Engineer: The target is a DUF3055 domain-containing protein from Jeotgalicoccus, possibly just one domain of it: MKNLYLYDDEENSAVRFVGIAGDYGRYDLTVVHTTKFFGKTLVLNMQNNKFSIMGPDDLEEPGYVEFALDLNENQAAEVKDFLNQVLSPGWFSE

The starting nanobody, numbered sequentially along the chain, is: QVQLVETGGGLVQPGGSLRLSCTASGFTFDIYEVTWYRQAPGKQRELVAVILIIFNATNYTDSVRGRFTISRDNTKNMVYLQMNSLKPEDTAVYYCNVNRTKSWGQGTQVTVSS

Predicted complex (target, then binder):
């Protein structure tokens, strides 16, 4: 069978799988640094399969992390504390 | 640069339907995400729906889940917001945003009133 690709992109990427215990729950996150999204990072909530493409500015948008990852306000605050450290430029380059 | 044009708004009775369109023109970069926001008079702009284009993954704010559907026309670089079972609370100016930039179009007015 002959495959017809509309696109077929490949890159080497850093992927981080993180389990975090917080006061308002546990968070199981996948974080993918990629060149496809203009320096933003793919963040997956593995508990509910919600994901989003996030940069540092998006963490400051009121309600966005709650909306994107299906978290309540208290949970989103704990996840933002972690994401602020991970979405900083250059952390994958170490 | 990208210019965004929102169309499809109008006056509709409660329970009715509208389909909004988001058309991007003059752009030379990849679109990976389209987000619909809305802003009612005297209120802050709020998130309504998102589509992550490459993944065809969607999400919705709770107040519209099950009534609104965001989708993409693969052939025309257009994104739609199908709004069914409209309520007076849905009255707002609706904006689309590409890749969640700080650039906004003029929006399209949706008014749900008898």
């Amino acid at each position: 069978m002959k495959n017809l690709y509309l696109y077929d992109d490949e890159e080497n990427s850093a992927v981080r799988f993180v389990g975090i215990a917080g006061d308002y729950g546990r968070y199981d996150l996948t974080v993918v640094h990629t060149t496809k999204f203009f320096g933003k990072t793919l963040v997956l909530n593995m508990q509910n399969n919600k994901f989003s493409i996030m940069g540092p500015d998006d963490l400051e948008e009121p309600g966005y992390v709650e909306f994107a990852l299906d978290l309540n306000e208290n949970q989103a605050a704990e996840v933002k504390d972690f994401l602020n450290q991970v979405l900083s430029p250059g952390w994958f380059s170490e | 640069q990208v210019q965004l044009v929102e169309t499809g708004g109008g006056l509709v009775q409660p329970g009715g339907s509208l389909r909004l369109s988001c058309t991007a023109s003059g752009f030379t970069f990849d679109i990976y995400e389209v987000t619909w926001y809305r802003q009612a008079p005297g209120k802050q702009r709020e998130l309504v729906a998102v589509i992550l284009i490459i993944f065809n993954a969607t999400n919705y704010t709770d107040s519209v889940r099950g009534r609104f559907t965001i989708s993409r026309d693969n052939t025309k670089n257009m994104v739609y917001l199908q709004m069914n079972s409209l309520k007076p609370e849905d009255t707002a100016v609706y904006y689309c945003n590409v890749n969640r930039t700080k650039s906004w179009g003029q929006g399209t007015q949706v008014t749900v009133s008898s």

Analyst: All structures and binding effects here are computed rather than measured.

Engineer: The first round is Phe55Trp in the binder's CDR2, where phenylalanine rests against target Phe37 and Phe51. What happens?

Analyst: Predicted affinity is essentially unchanged, so the starting design remains the template. Tryptophan keeps those partners and reaches target Ile53, but binder Leu52 loses Ile53 and binder Thr61 loses target Phe67. The gain and losses may cancel.

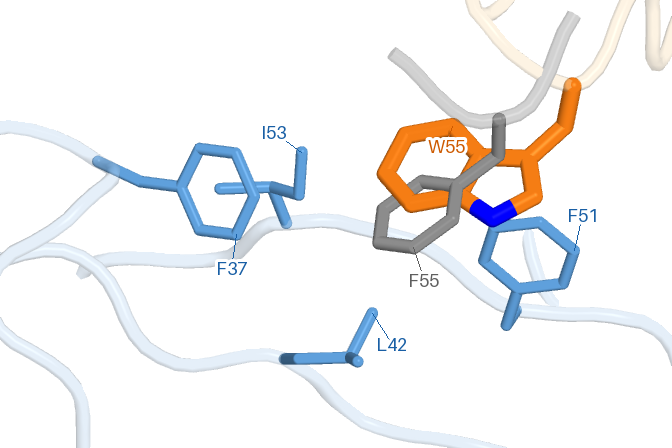
Phe55Trp near target Phe37, Phe51 and Ile53, with the old side chain gray, the new one orange and target residues blue. In every panel, a dashed line is a polar contact in that particular model; the text goes by what most predictions agree on, which may be fewer bonds.

Engineer: What about Tyr32Leu in CDR1? The tyrosine lies against target Phe37, Phe38 and Ile53.

Analyst: Predicted binding holds steady, and the template stays. Leucine loses Ile53 but still meets both phenylalanines, suggesting that a nonpolar side chain can serve without a ring or hydroxyl.

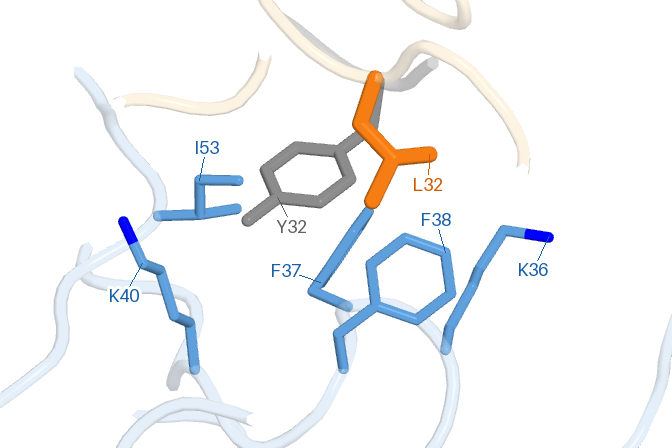
Tyr32Leu beside target Phe37, Phe38 and Ile53.

Engineer: Next is Asn59Pro/Arg100Ile. Asn59, in CDR2, hydrogen-bonds to the backbone of target Phe67. Arg100, in CDR3, forms a salt bridge with target Asp58, contacts and hydrogen-bonds to Tyr64, bonds to the Ile53 backbone and sits near the positive Lys40.

Analyst: Predicted affinity decreases sharply, and no reliable binding pose emerges. Neither new side chain can donate a hydrogen bond, which may explain the loss, but their effects can't be separated.

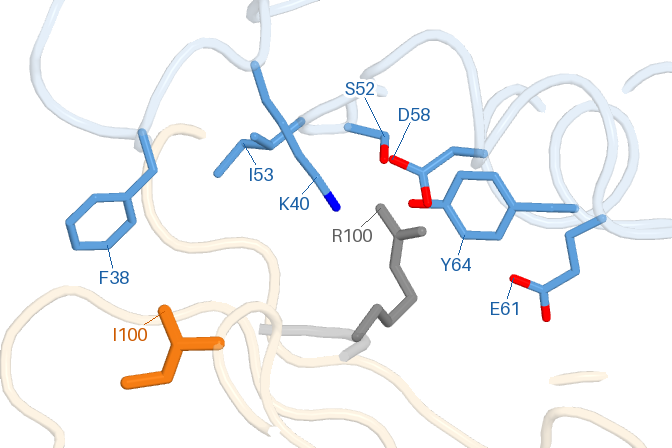
Arg100Ile overlaid on the template's pose, near target Ile53, Asp58 and Tyr64.

Engineer: And Arg100Tyr alone, at that contact with target Asp58 and Tyr64?

Analyst: Predicted binding is much weaker, with the pose uncertain. Tyrosine can hydrogen-bond but has no positive charge, so the salt bridge probably matters.

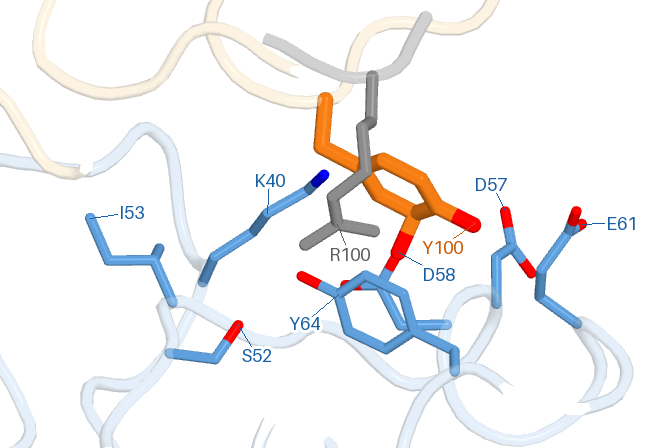
Arg100Tyr among target Asp58, Glu61 and Tyr64.

Engineer: How does Asn59Val fare, replacing the side chain at the target's Phe67 backbone?

Analyst: Predicted affinity decreases, and the binder has no dependable placement. Valine lacks asparagine's amide, so losing the hydrogen bond is a plausible cause.

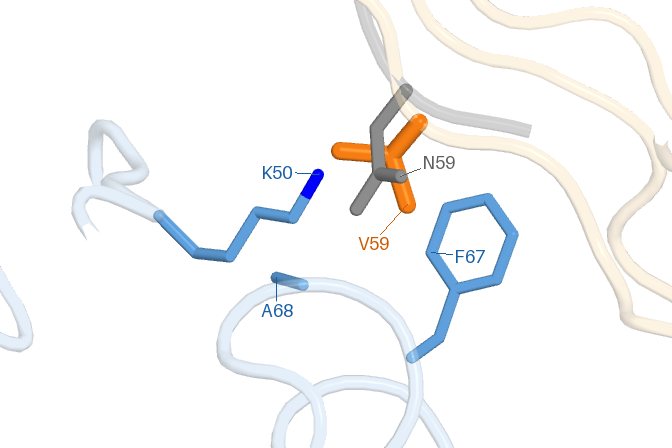
Asn59Val near target Phe67 and Ala68.

Engineer: Consider Tyr32Asn/Phe55Tyr. Both original rings touch target Phe37, with Tyr32 also meeting Phe38 and Ile53, and Phe55 meeting Phe51.

Analyst: The pair gives far weaker predicted binding and no trustworthy pose. Both substitutions increase polarity against an oily surface, and either could be responsible.

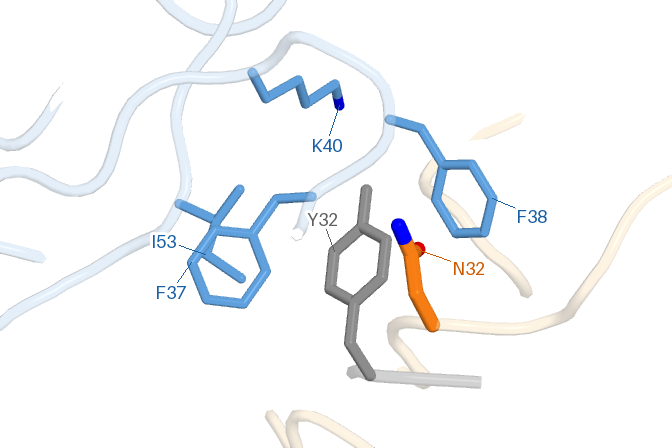
Tyr32Asn beside target Phe37, Phe38 and Ile53.

Engineer: What does Asp30Gln do in CDR1, where aspartate leans on target Phe38?

Analyst: It makes little difference to predicted affinity, so the template stands. Glutamine only grazes Phe38, and binder Leu52 loses contact with target Ile53. The aspartate's charge seems dispensable.

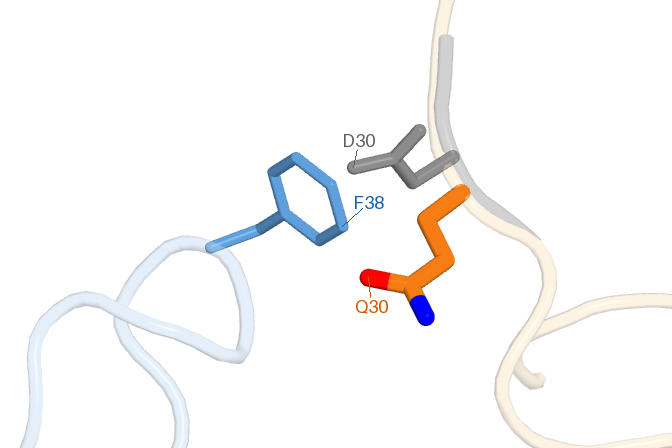
Asp30Gln next to target Phe38.

Engineer: Then Asp30Tyr/Tyr32Lys? Both old residues touch target Phe38, and Tyr32 also covers Phe37 and Ile53.

Analyst: There is a large decrease in predicted affinity, and the pose is unresolved. Lysine may bring a charge onto nonpolar rings, or tyrosine may crowd position 30. This round can't tell which.

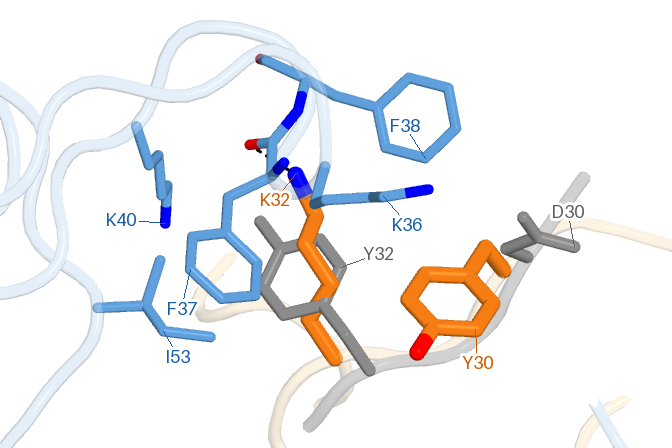
Asp30Tyr/Tyr32Lys near target Phe37, Phe38 and Lys40.

Engineer: Tyr32Gln/Arg100Thr changes both the ring against the target's Phe37 patch and the arginine paired with its Asp58. What follows?

Analyst: Predicted binding is much weaker, without a credible pose. Threonine is short and uncharged, so it can't supply the salt bridge, and glutamine may suit the nonpolar patch poorly. Their shares are unknown.

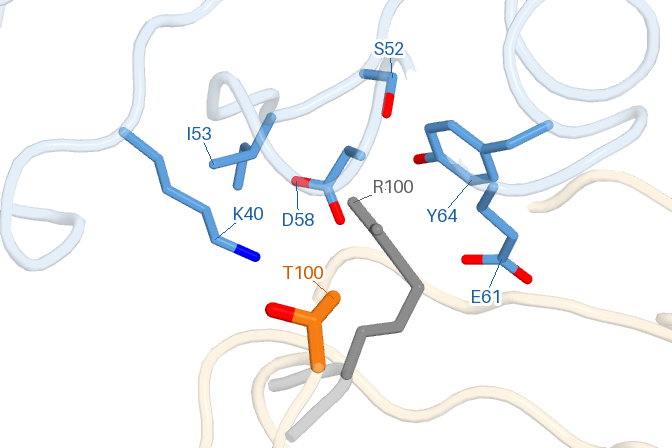
Arg100Thr overlaid on the template's pose, near target Asp58, Glu61 and Tyr64.

Engineer: How about Tyr32Asp/Asn59Val, at the target's Phe37, Phe38 and Ile53 patch and its Phe67 backbone?

Analyst: Predicted affinity decreases steeply, and the complex can't be placed reliably. The drop exceeds that of Asn59Val alone, suggesting that aspartate adds a penalty, perhaps because burying a charge against hydrophobic residues is costly.

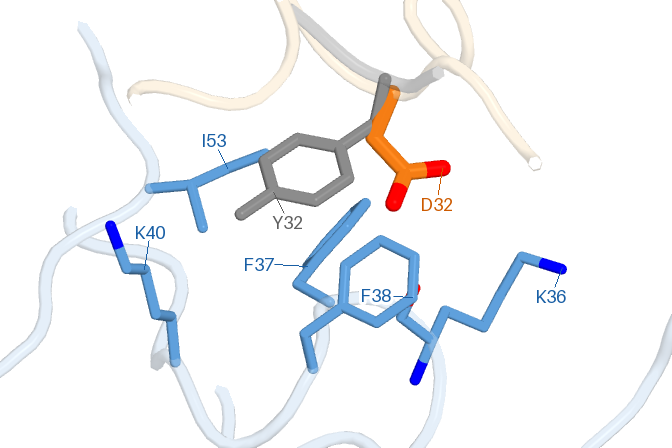
Tyr32Asp beside target Phe37, Phe38 and Ile53.

Engineer: Now Phe29Trp/Ile54Asp. Phe29, in CDR1, has no consistent target contact, while Ile54, in CDR2, touches target Phe37.

Analyst: Predicted binding is weaker and the pose doubtful, leaving the starting design as the template. Aspartate may fit badly beside Phe37, or tryptophan may disturb its own loop. Neither is isolated.

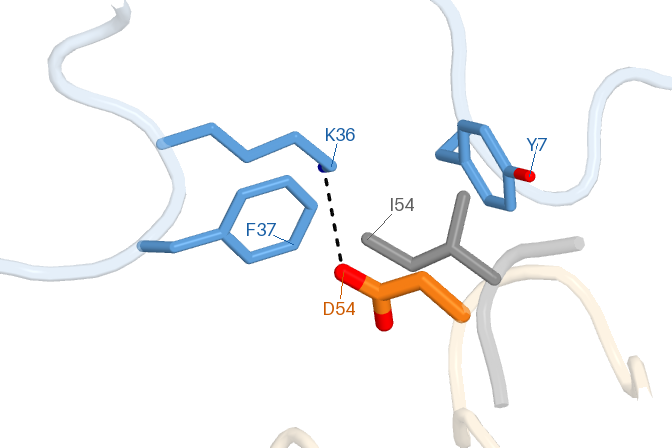
Ile54Asp near target Tyr7, Lys36 and Phe37.

Engineer: What comes of Leu52Ile in CDR2? Leucine sits against Phe51 and Ile53 on a target strand.

Analyst: Predicted affinity increases, and this becomes the template. Isoleucine keeps the same partners, while binder Ile54 gains contact with target Tyr7, and binder Asn59 nestles against target Phe67. Branching closer to the backbone may settle the loop differently, though the contacts don't establish that.

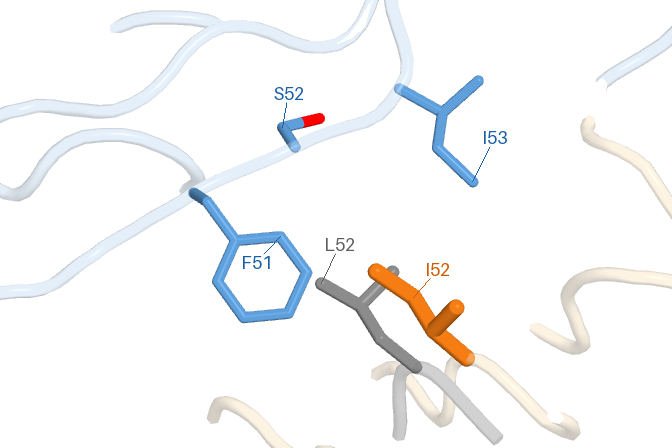
Leu52Ile against target Phe51 and Ile53.

Engineer: On that template, what about Ile54Tyr? The isoleucine now touches target Tyr7 and Phe37.

Analyst: Predicted binding is stronger, so Tyr54 is carried forward. It retains those neighbors, extends to target Lys36 and Asp9, and hydrogen-bonds to Asp9. A ring tipped with a hydroxyl seems well matched to this mixture of aromatic and charged loop residues.

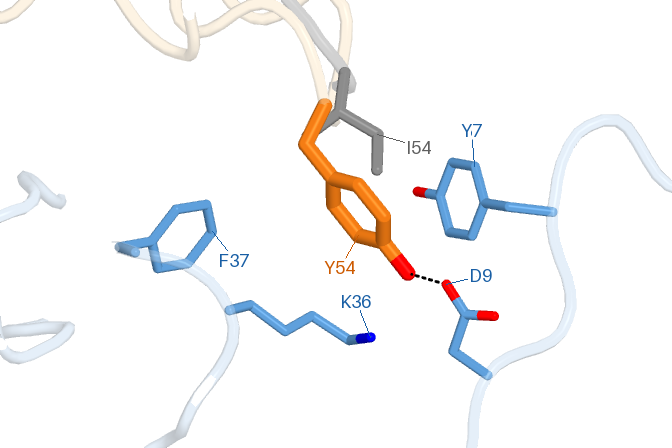
Ile54Tyr among target Tyr7, Asp9, Lys36 and Phe37.

Engineer: Next comes Asp30Gly/Tyr32Leu. Asp30 rests on target Phe38, and Tyr32 on Phe37, Phe38 and Ile53.

Analyst: Together they increase predicted affinity, and both join the template. Glycine just brushes Phe38, while leucine keeps all of tyrosine's partners. Tyr32Leu alone was neutral on the starting design, but CDR2 has since changed, so glycine can't take sole credit. Added loop flexibility might help leucine fit; the contacts themselves don't explain the gain.

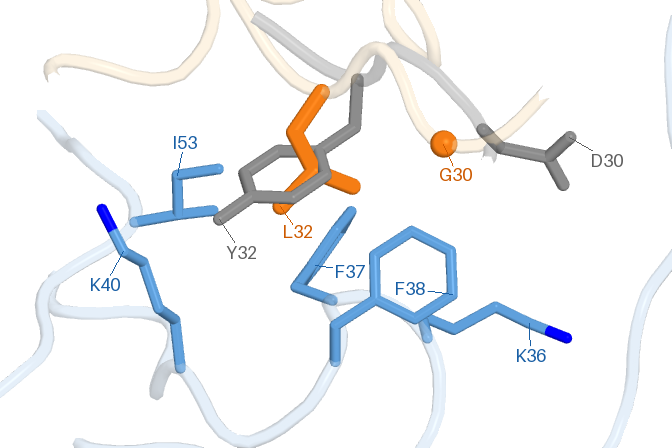
Asp30Gly/Tyr32Leu beside target Phe37, Phe38 and Ile53.

Engineer: And Gly30Glu/Arg100Glu? Gly30 skims target Phe38. Arg100 now forms salt bridges with target Asp58 and Glu61 and lies against Tyr64, still near Lys40.

Analyst: Predicted affinity decreases greatly, with no convincing pose. Glu100 would face acidic residues, and that repulsion probably outweighs any attraction to Lys40. Glu30 may contribute too.

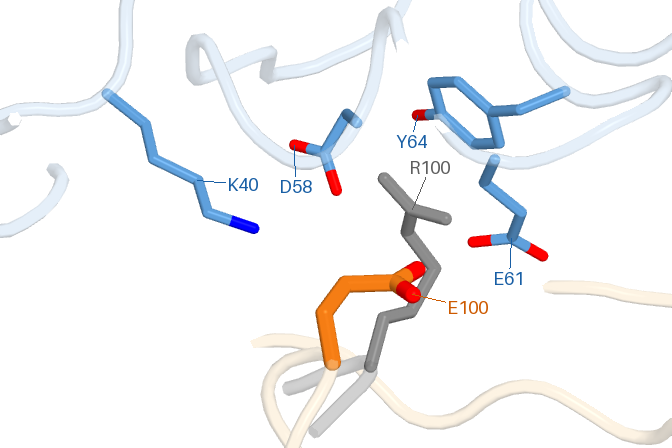
Arg100Glu overlaid on the template's pose, near target Lys40, Asp58 and Glu61.

Engineer: What of Ile52Phe/Thr101Ser? In this template Ile52 contacts target Phe51, while Thr101, in CDR3, has no lasting target partner.

Analyst: Predicted binding is about the same, so neither is kept. Phenylalanine spreads across target Phe51, Ser52 and Ile53, and serine makes no steady contact. There seems to be room for a ring, but touching more residues need not mean higher predicted affinity.

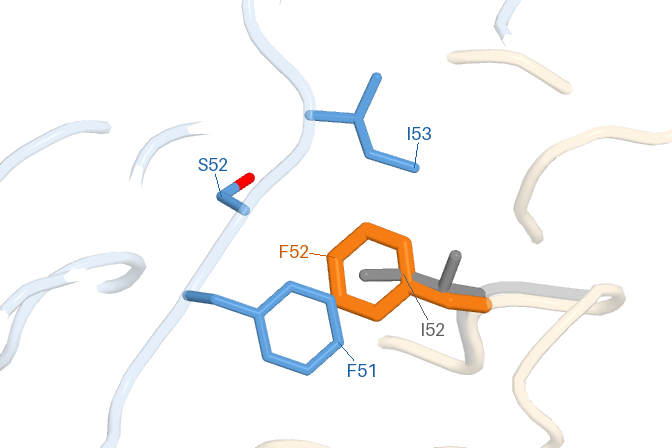
Ile52Phe along target Phe51, Ser52 and Ile53.

Engineer: How does Arg100Tyr behave on this template, where arginine pairs with target Asp58 and Glu61 and touches Tyr64?

Analyst: Predicted binding is again far weaker, and the pose can't be trusted. The gains in the other loops apparently don't compensate for losing arginine at this acidic site.

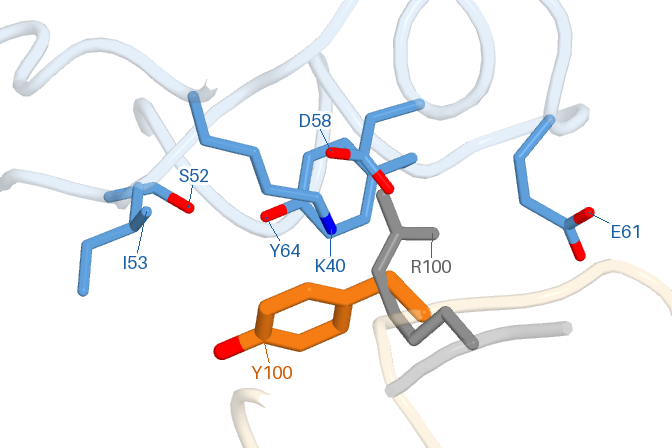
Arg100Tyr among target Asp58, Glu61 and Tyr64.

Engineer: Which design is best overall?

Analyst: The template carrying Asp30Gly/Tyr32Leu/Leu52Ile/Ile54Tyr. Its predicted binding is much stronger than the starting design's, and its interface is modelled with confidence. The sequence is: QVQLVETGGGLVQPGGSLRLSCTASGFTFGILEVTWYRQAPGKQRELVAVIIIYFNATNYTDSVRGRFTISRDNTKNMVYLQMNSLKPEDTAVYYCNVNRTKSWGQGTQVTVSS

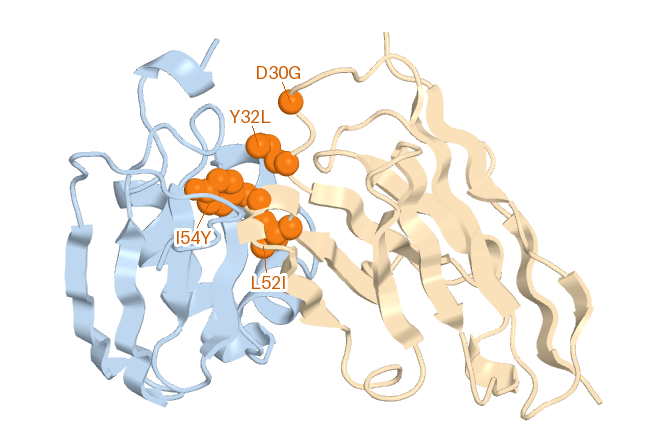
The whole final complex, with the target pale blue, the binder pale orange and side chains that differ from the start as orange spheres.

Engineer: So what does this target want from a binder?

Analyst: The predictions favor hydrophobic coverage of target Phe37, Phe38, Phe51 and Ile53, supplied by binder Leu32, Ile52 and Phe55. Larger rings at those positions are tolerated without an evident gain. Position 30 does well as glycine when paired with Leu32. Binder Leu47, Val50 and Thr61 cover target Phe67, and binder Tyr37 hydrogen-bonds to target Glu61, though no round varies them.

Around that surface, the predictions favor specific polar partners: tyrosine at 54 to reach target Asp9, asparagine at 59 for the Phe67 backbone, and arginine at 100 for Asp58 and Glu61. They argue against removing that arginine's positive charge or the amide at 59. Charged or small polar residues at 32 and aspartate at 54 also look best avoided, although that evidence comes only from paired substitutions.